The target was carboxymuconolactone decarboxylase from Anaeromyxobacter.

Target sequence: MSQKKLPENFLRFTKTHPEIYAAFEELGRRLHESGPLSERERRLVKLGIAVGLGTEGGVHSAVRFATAGGCSREDLAHVVRLAITTIGWPSALAAMSWVDDLAGEEE

Starting binder sequence: SKMSLEELKKKIKEAKDNPEEKVKAKVELIEKAIEIKEKDEEALIEILEILAENFKFPPDNEFEGMIFEDIFKILKNKFGRSKKELEAILKKSQ

The two are predicted to dock like this:
Amino acid sequence: MSQKKLPENFLRFTKTHPEIYAAFEELGRRLHESGPLSERERRLVKLGIAVGLGTEGGVHSAVRFATAGGCSREDLAHVVRLAITTIGWPSALAAMSWVDDLAGEEE
Amino acid sequence: SKMSLEELKKKIKEAKDNPEEKVKAKVELIEKAIEIKEKDEEALIEILEILAENFKFPPDNEFEGMIFEDIFKILKNKFGRSKKELEAILKKSQ
């Protein structure tokens, strides 16, 4: 599946149904505010979920989100290592490469 | 997008209490950035500044994140913007 077509489909949906997307954004905001986890903890949890889903775009997005919140590369690497016993070594190594695509650029 | 950046800024200000209209304005800004791409560095930077000042940035969803990643890559790879300069844009939003 072409990665280039996903932004166009997303924009078409959001333009056609802005009320649905606004509701989706409000849900996200309420979920982030609904419990005791710190912003740092939530950003790392979101990375763990993305790692579990196993999509390059999802992990890239979660890494940008976590890094903007001050999470270090080692924080992100630890999240990926925790996934090994759940998603297996090959999937976790793929996720680590996606983390390093963004967090490794500072070197 | 058919609207100018000044018209879109005004639309966002007028839509501050209307989430549906804010989404429409955000989509128009993103579409304008995609149309511009490698054609106008200054316009791309202005669009990113408007998005960062008025919306959650970086976004907490994969699809918007992919779009912003593409824009940042253009600014870095085609126009030579440093990481420090791009981070300054992010700082304005917070």

All structures and binding outcomes here were computed, and none was measured experimentally.

## Variant 1

Once K24L+E69Q+F72M was made, the predicted interaction stayed about the same, and the starting design remained the parent sequence. L24 kept its packing on target P18 and also reached K15. Q69 replaced a salt bridge to target R64 with a hydrogen bond, suggesting that a neutral polar partner could serve there. M72 lost only a marginal contact.

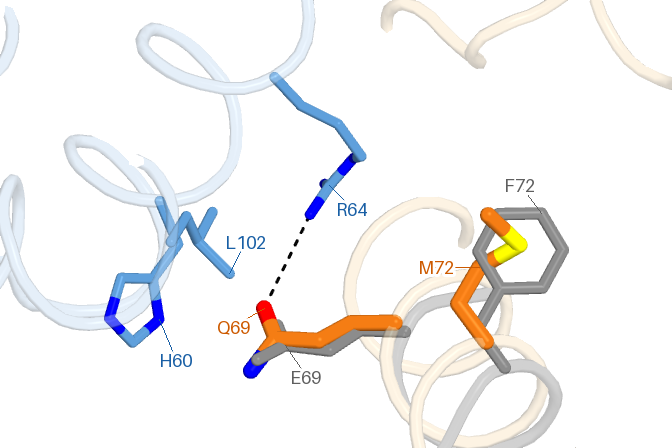
E69Q and F72M near target H60, R64 and L102, with old side chains gray, new ones orange and target residues blue. Here and below, any dashes link polar atoms that lie close in one sampled model; some don't hold up in repeat predictions, and the text doesn't count them.

## Variant 2

In this binder, E31D+E69M reduced predicted binding, and no reliable pose emerged. Both glutamates had formed salt bridges, E31 with target K15 and E69 with target R64. The shorter aspartate may have reached poorly, and methionine offered arginine neither a charge nor a good hydrogen bond.

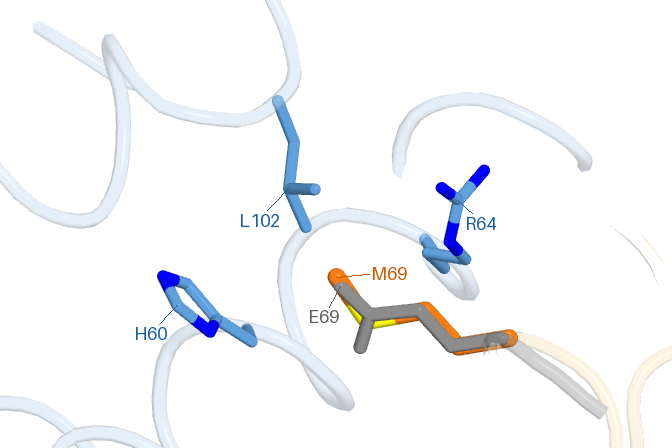
E69M beside target H60, R64 and L102.

## Variant 3

With V27A+E62D, predicted affinity worsened greatly, and the binder could not be placed with confidence. V27 had rested on target T14 and K15, and E62 on target G57 and G58. Shortening both side chains may have left gaps.

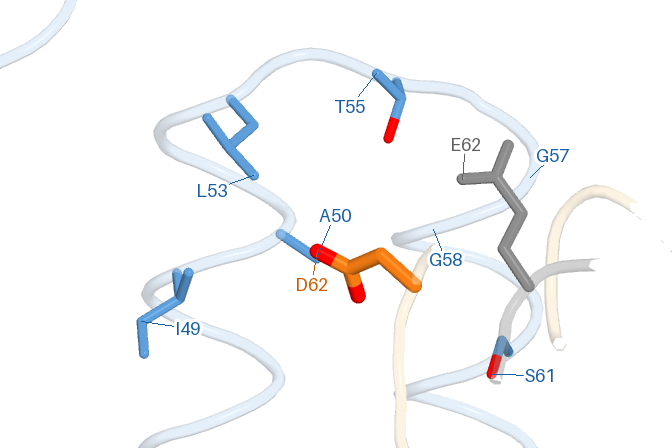
E62D near target T55, G57, G58 and S61.

## Variant 4

The K24R+E31K variant was a weaker predicted binder than the parent sequence. R24 still lay against target P18, but K31 put a positive charge beside target K15 in place of the salt bridge. That repulsion was the likelier cause, and nearby V27 also lost its hold on target T14 and K15.

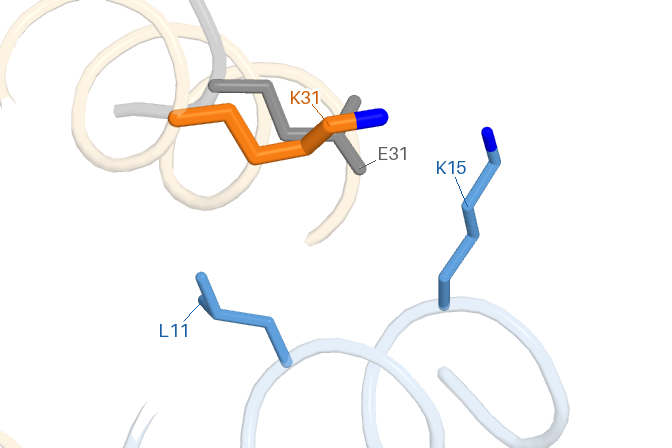
E31K beside target L11 and K15.

## Variant 5

The E20K+E64Q variant was predicted to associate less readily than the parent sequence. The substitutions removed like-charge pairings with target E19 and E25, respectively, but cost packing. Q64 kept the hydrogen bond to target Y21 while losing its packing on F10 and Y21, and binder D60 lost its hydrogen bond to target H32. These losses may have outweighed the electrostatic relief.

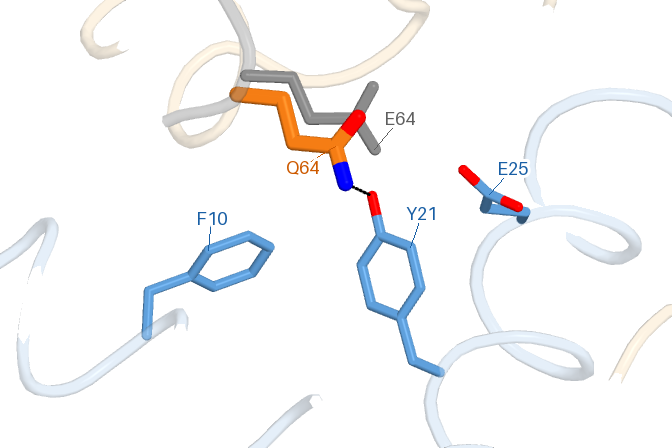
E64Q beside target F10, Y21 and E25.

## Variant 6

Relative to the parent sequence, P19A+E20R+I34A was predicted to bind far worse, with no dependable pose. P19 and I34 had only grazed target A22 and L11, while E20 had lain against target P18 and E19. Arginine might have suited that acidic neighbor, so the contacts did not explain the drop.

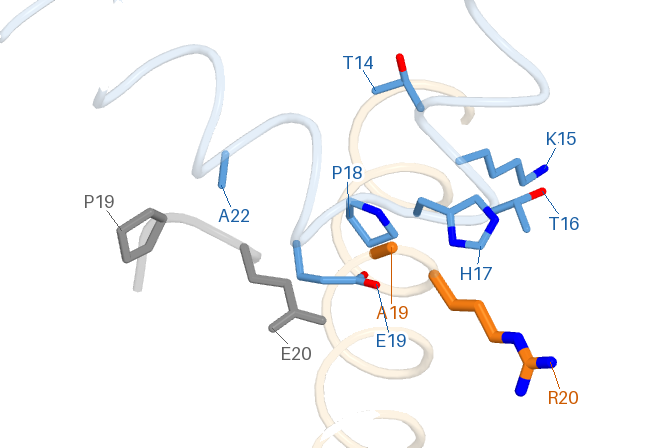
E20R and P19A, overlaid on the parent's pose, near target P18, E19 and A22.

## Variant 7

Once E49K+K83Y+K91I was made, the predicted interaction was strengthened, and this became the parent sequence. K83 had touched target E106, whereas Y83 packed on target R64 and made a backbone hydrogen bond to E105. Binder N61 and F63 also gained packing on target F24. An aromatic ring suits arginine's flat end, and K49 and I91 made no lasting target contact, but tyrosine's contribution was not isolated.

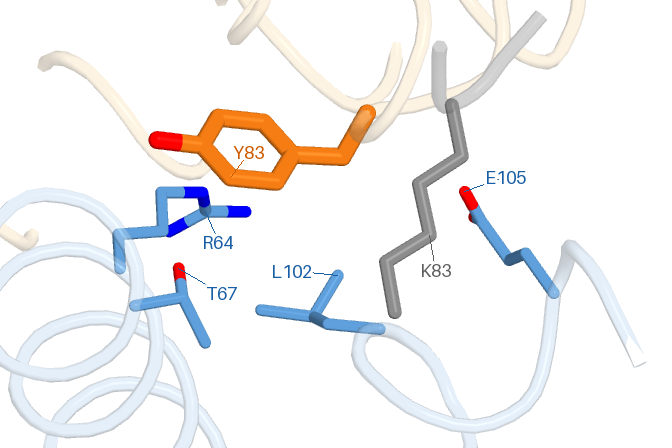
K83Y near target R64, T67, L102 and E105, with the old binder overlaid on the new pose.

## Variant 8

In this binder, K56R+Y83R sharply reduced predicted binding and left the pose unresolved. K56 had packed on target F65, close to R43, and Y83 on target R64. Each new arginine could therefore have faced a target arginine, inviting repulsion, and the tyrosine's ring was gone.

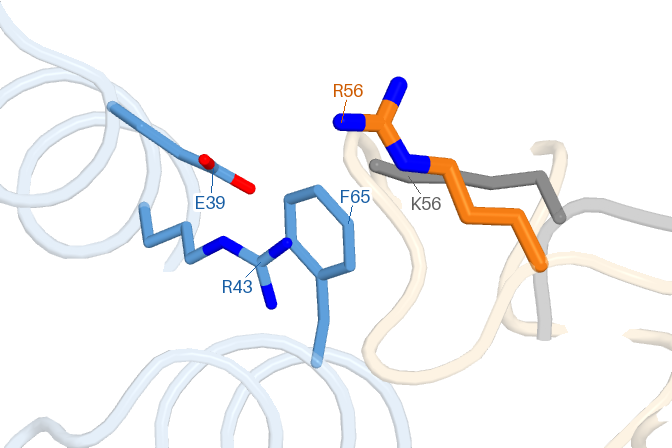
K56R, overlaid on the parent's pose, near target E39, R43 and F65.

## Variant 9

With I34L+I36V+I89L, predicted affinity worsened. Position 34 still only brushed target L11, and the other two stayed off the interface. Elsewhere, Y83 moved from target R64 to L102 and V27 left target K15, hinting at an indirect effect of repacking within the binder.

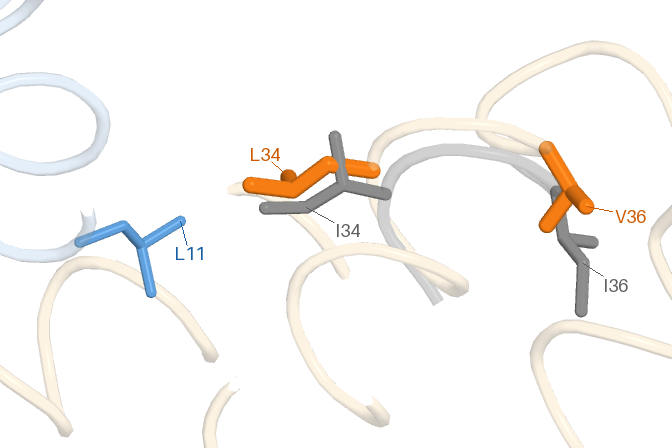
I34L and I36V, shown with target L11.

## Variant 10

The I30A+P58K+F72I variant was a much weaker predicted binder than the parent sequence, and its pose shifted. A30 still met target L11, but K58 gave up proline's packing on target R64 and A68, and I72 largely lost phenylalanine's contact with R64. D60 also lost its hydrogen bond to target H32. The rigid proline may have helped shape this binder loop.

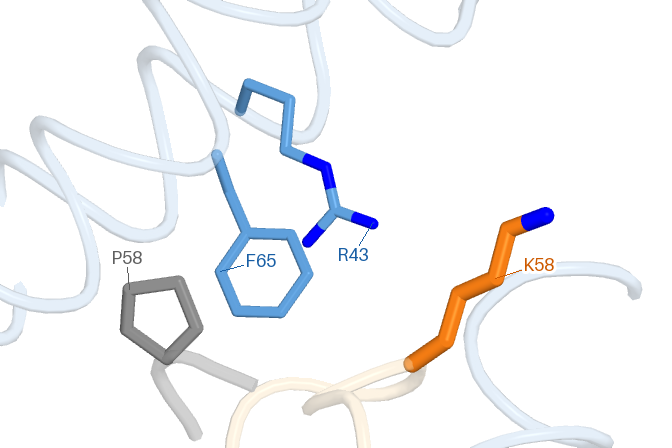
P58K near target R43 and F65, with the old binder overlaid on the new pose.

## Variant 11

The K76L+K84I variant was predicted to associate far less readily than the parent sequence. Both lysines had engaged target E105, K76 through a salt bridge and K84 through a backbone hydrogen bond. Neither hydrophobic replacement kept a stable target contact, suggesting that this acidic end of the target needed polar partners.

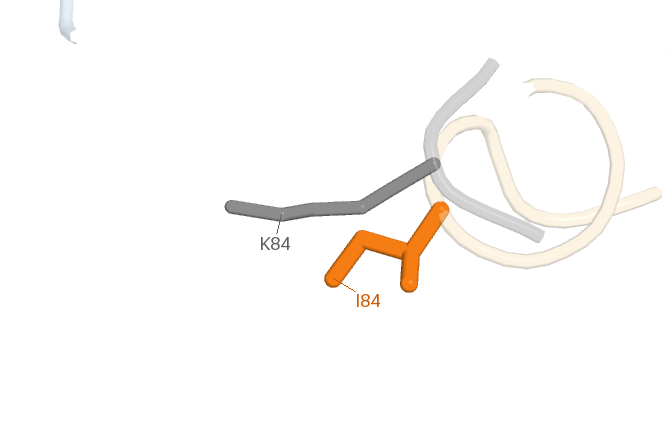
K84I, with the old binder overlaid on the new pose and no target residue near enough to draw.

## Variant 12

Relative to the parent sequence, I34M+P58V was predicted to bind worse. M34 remained marginal against target L11. V58 lay on target E25 instead of R64 and A68, while K56 left target F65 and E64 left target F10. As with lysine, losing proline appeared to displace the loop.

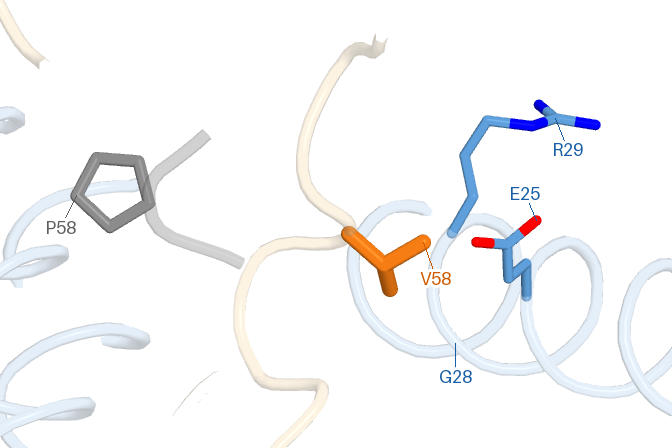
P58V near target E25, G28 and R29, with the old binder overlaid on the new pose.

## Variant 13

Once I67L+K73D was made, the predicted interaction was severely undermined and the binder repositioned. I67 had fitted against target P7, F10 and L11, and K73 had formed a salt bridge with target E56. Neither replacement held a contact. Leucine's different branching may have fitted poorly, or aspartate may have been repelled by E56.

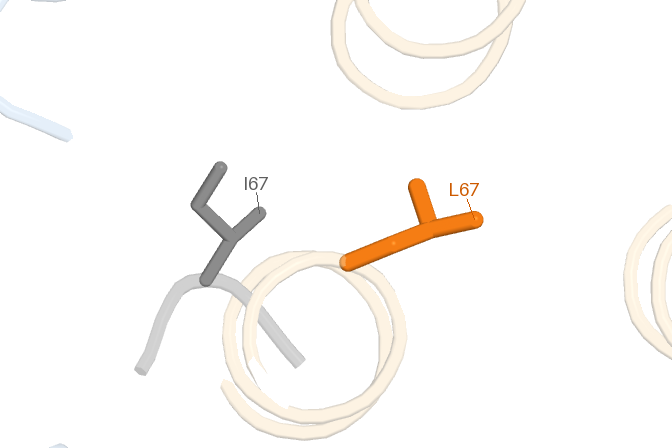
I67L, with the old binder overlaid on the new pose and no target residue within drawing range.

## Variant 14

In this binder, P59R+D60N greatly reduced predicted binding. Unlike the lightly touching proline, R59 packed on target F65 and formed a salt bridge with E39, though it also approached R43. Neutral N60 lost aspartate's salt bridge to target K46 and hydrogen bond to H32. The new ion pair apparently did not compensate.

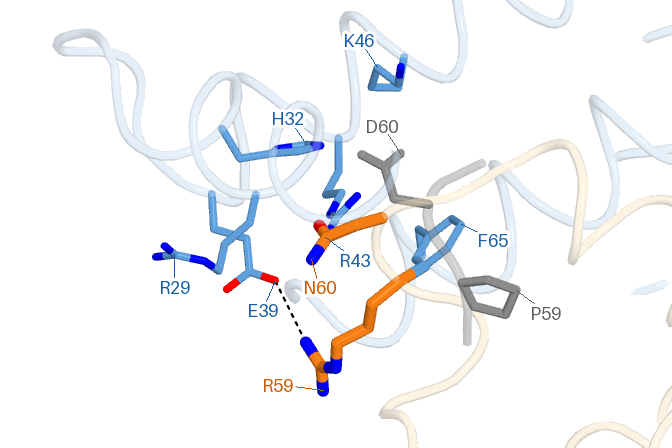
D60N and P59R near target H32, E39, R43, K46 and F65.

## Variant 15

With D60I+E69H, predicted affinity worsened greatly. I60 lay on target E25, away from aspartate's partners H32, K46 and F65. H69 hydrogen-bonded to target E56 and H60 but lacked the salt bridge to R64. Since Q69 had been tolerated in an earlier background, position 60 was the stronger suspect.

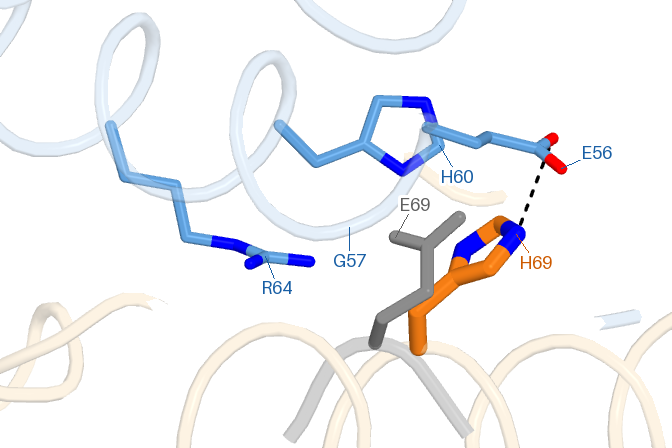
E69H beside target E56, G57, H60 and R64.

## Variant 16

The K26R+E64P+E87T variant was a weaker predicted binder than the parent sequence. R26 preserved the salt bridge to target E25. P64 lost the hydrogen bond to target Y21 and most packing on F10 and Y21, and may have disturbed its helix. The shorter T87 lost hydrogen bonds to target T67 and the A68 backbone.

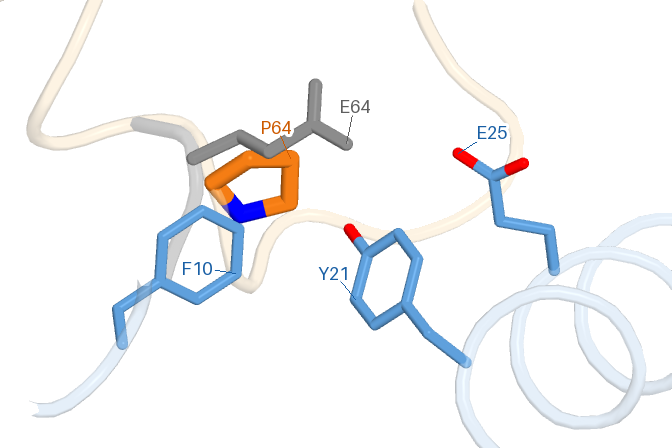
E64P beside target F10, Y21 and E25.

## Variant 17

The V23T+E31K+D60F variant was predicted to associate far less readily than the parent sequence, in an altered pose. T23 sat on target L11 and K15 instead of P18, Y21 and A22. K31 lost the salt bridge to target K15, and F60 only skimmed target F65. Removing both acidic anchors plausibly let the binder slide.

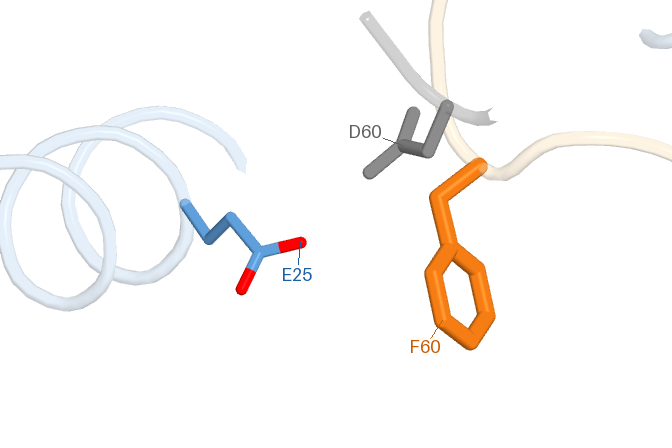
D60F near target E25, with the old binder overlaid on the new pose.

## Variant 18

Relative to the parent sequence, I36V+F79Y was predicted to bind better and was carried forward. Neither position had a persistent target contact before or after, so the contacts did not explain the gain. An effect on the binder's own packing was possible.

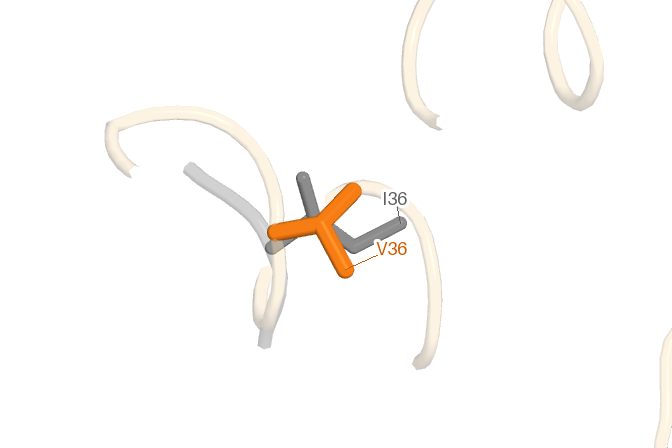
I36V, with no target residue close enough to draw.

## Final design and target preferences

The best design carried I36V+E49K+F79Y+K83Y+K91I and was predicted to bind far better than the start, with a confidently modelled interface.

Final binder sequence: SKMSLEELKKKIKEAKDNPEEKVKAKVELIEKAIEVKEKDEEALIEILKILAENFKFPPDNEFEGMIFEDIFKILKNKYGRSYKELEAILIKSQ

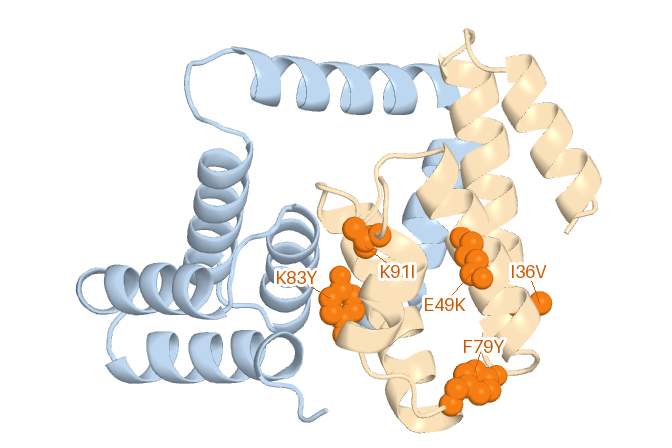
The final complex, with the target pale blue, the binder pale orange and substituted side chains as orange spheres.

The predictions favored hydrophobic binder residues V23, V27, I30, F63, M66 and I67 across the target surface spanning L6, P7, F10, L11, T14, P18, Y21 and F24. They also favored keeping P58 against target R64 and A68, and aromatic F72 and Y83 against R64.

Around this packing, the preferred designs matched charges: binder E31 with target K15, D60 with K46 and H32, K26 with E25, K73 with E56, and K76 with E105. Binder E64 hydrogen-bonded to target Y21, E87 to target T67, and K84 through the backbone to target E105. Position 69 suited glutamate or, in the starting background, glutamine opposite target R64.

The predictions disfavored replacing P58 or D60, shortening well-packed side chains, adding positive charge near target K15, R43 or R64, and trading the lysines near target E105 for hydrophobic residues. Because every variant combined substitutions, these preferences remained inferences about individual positions.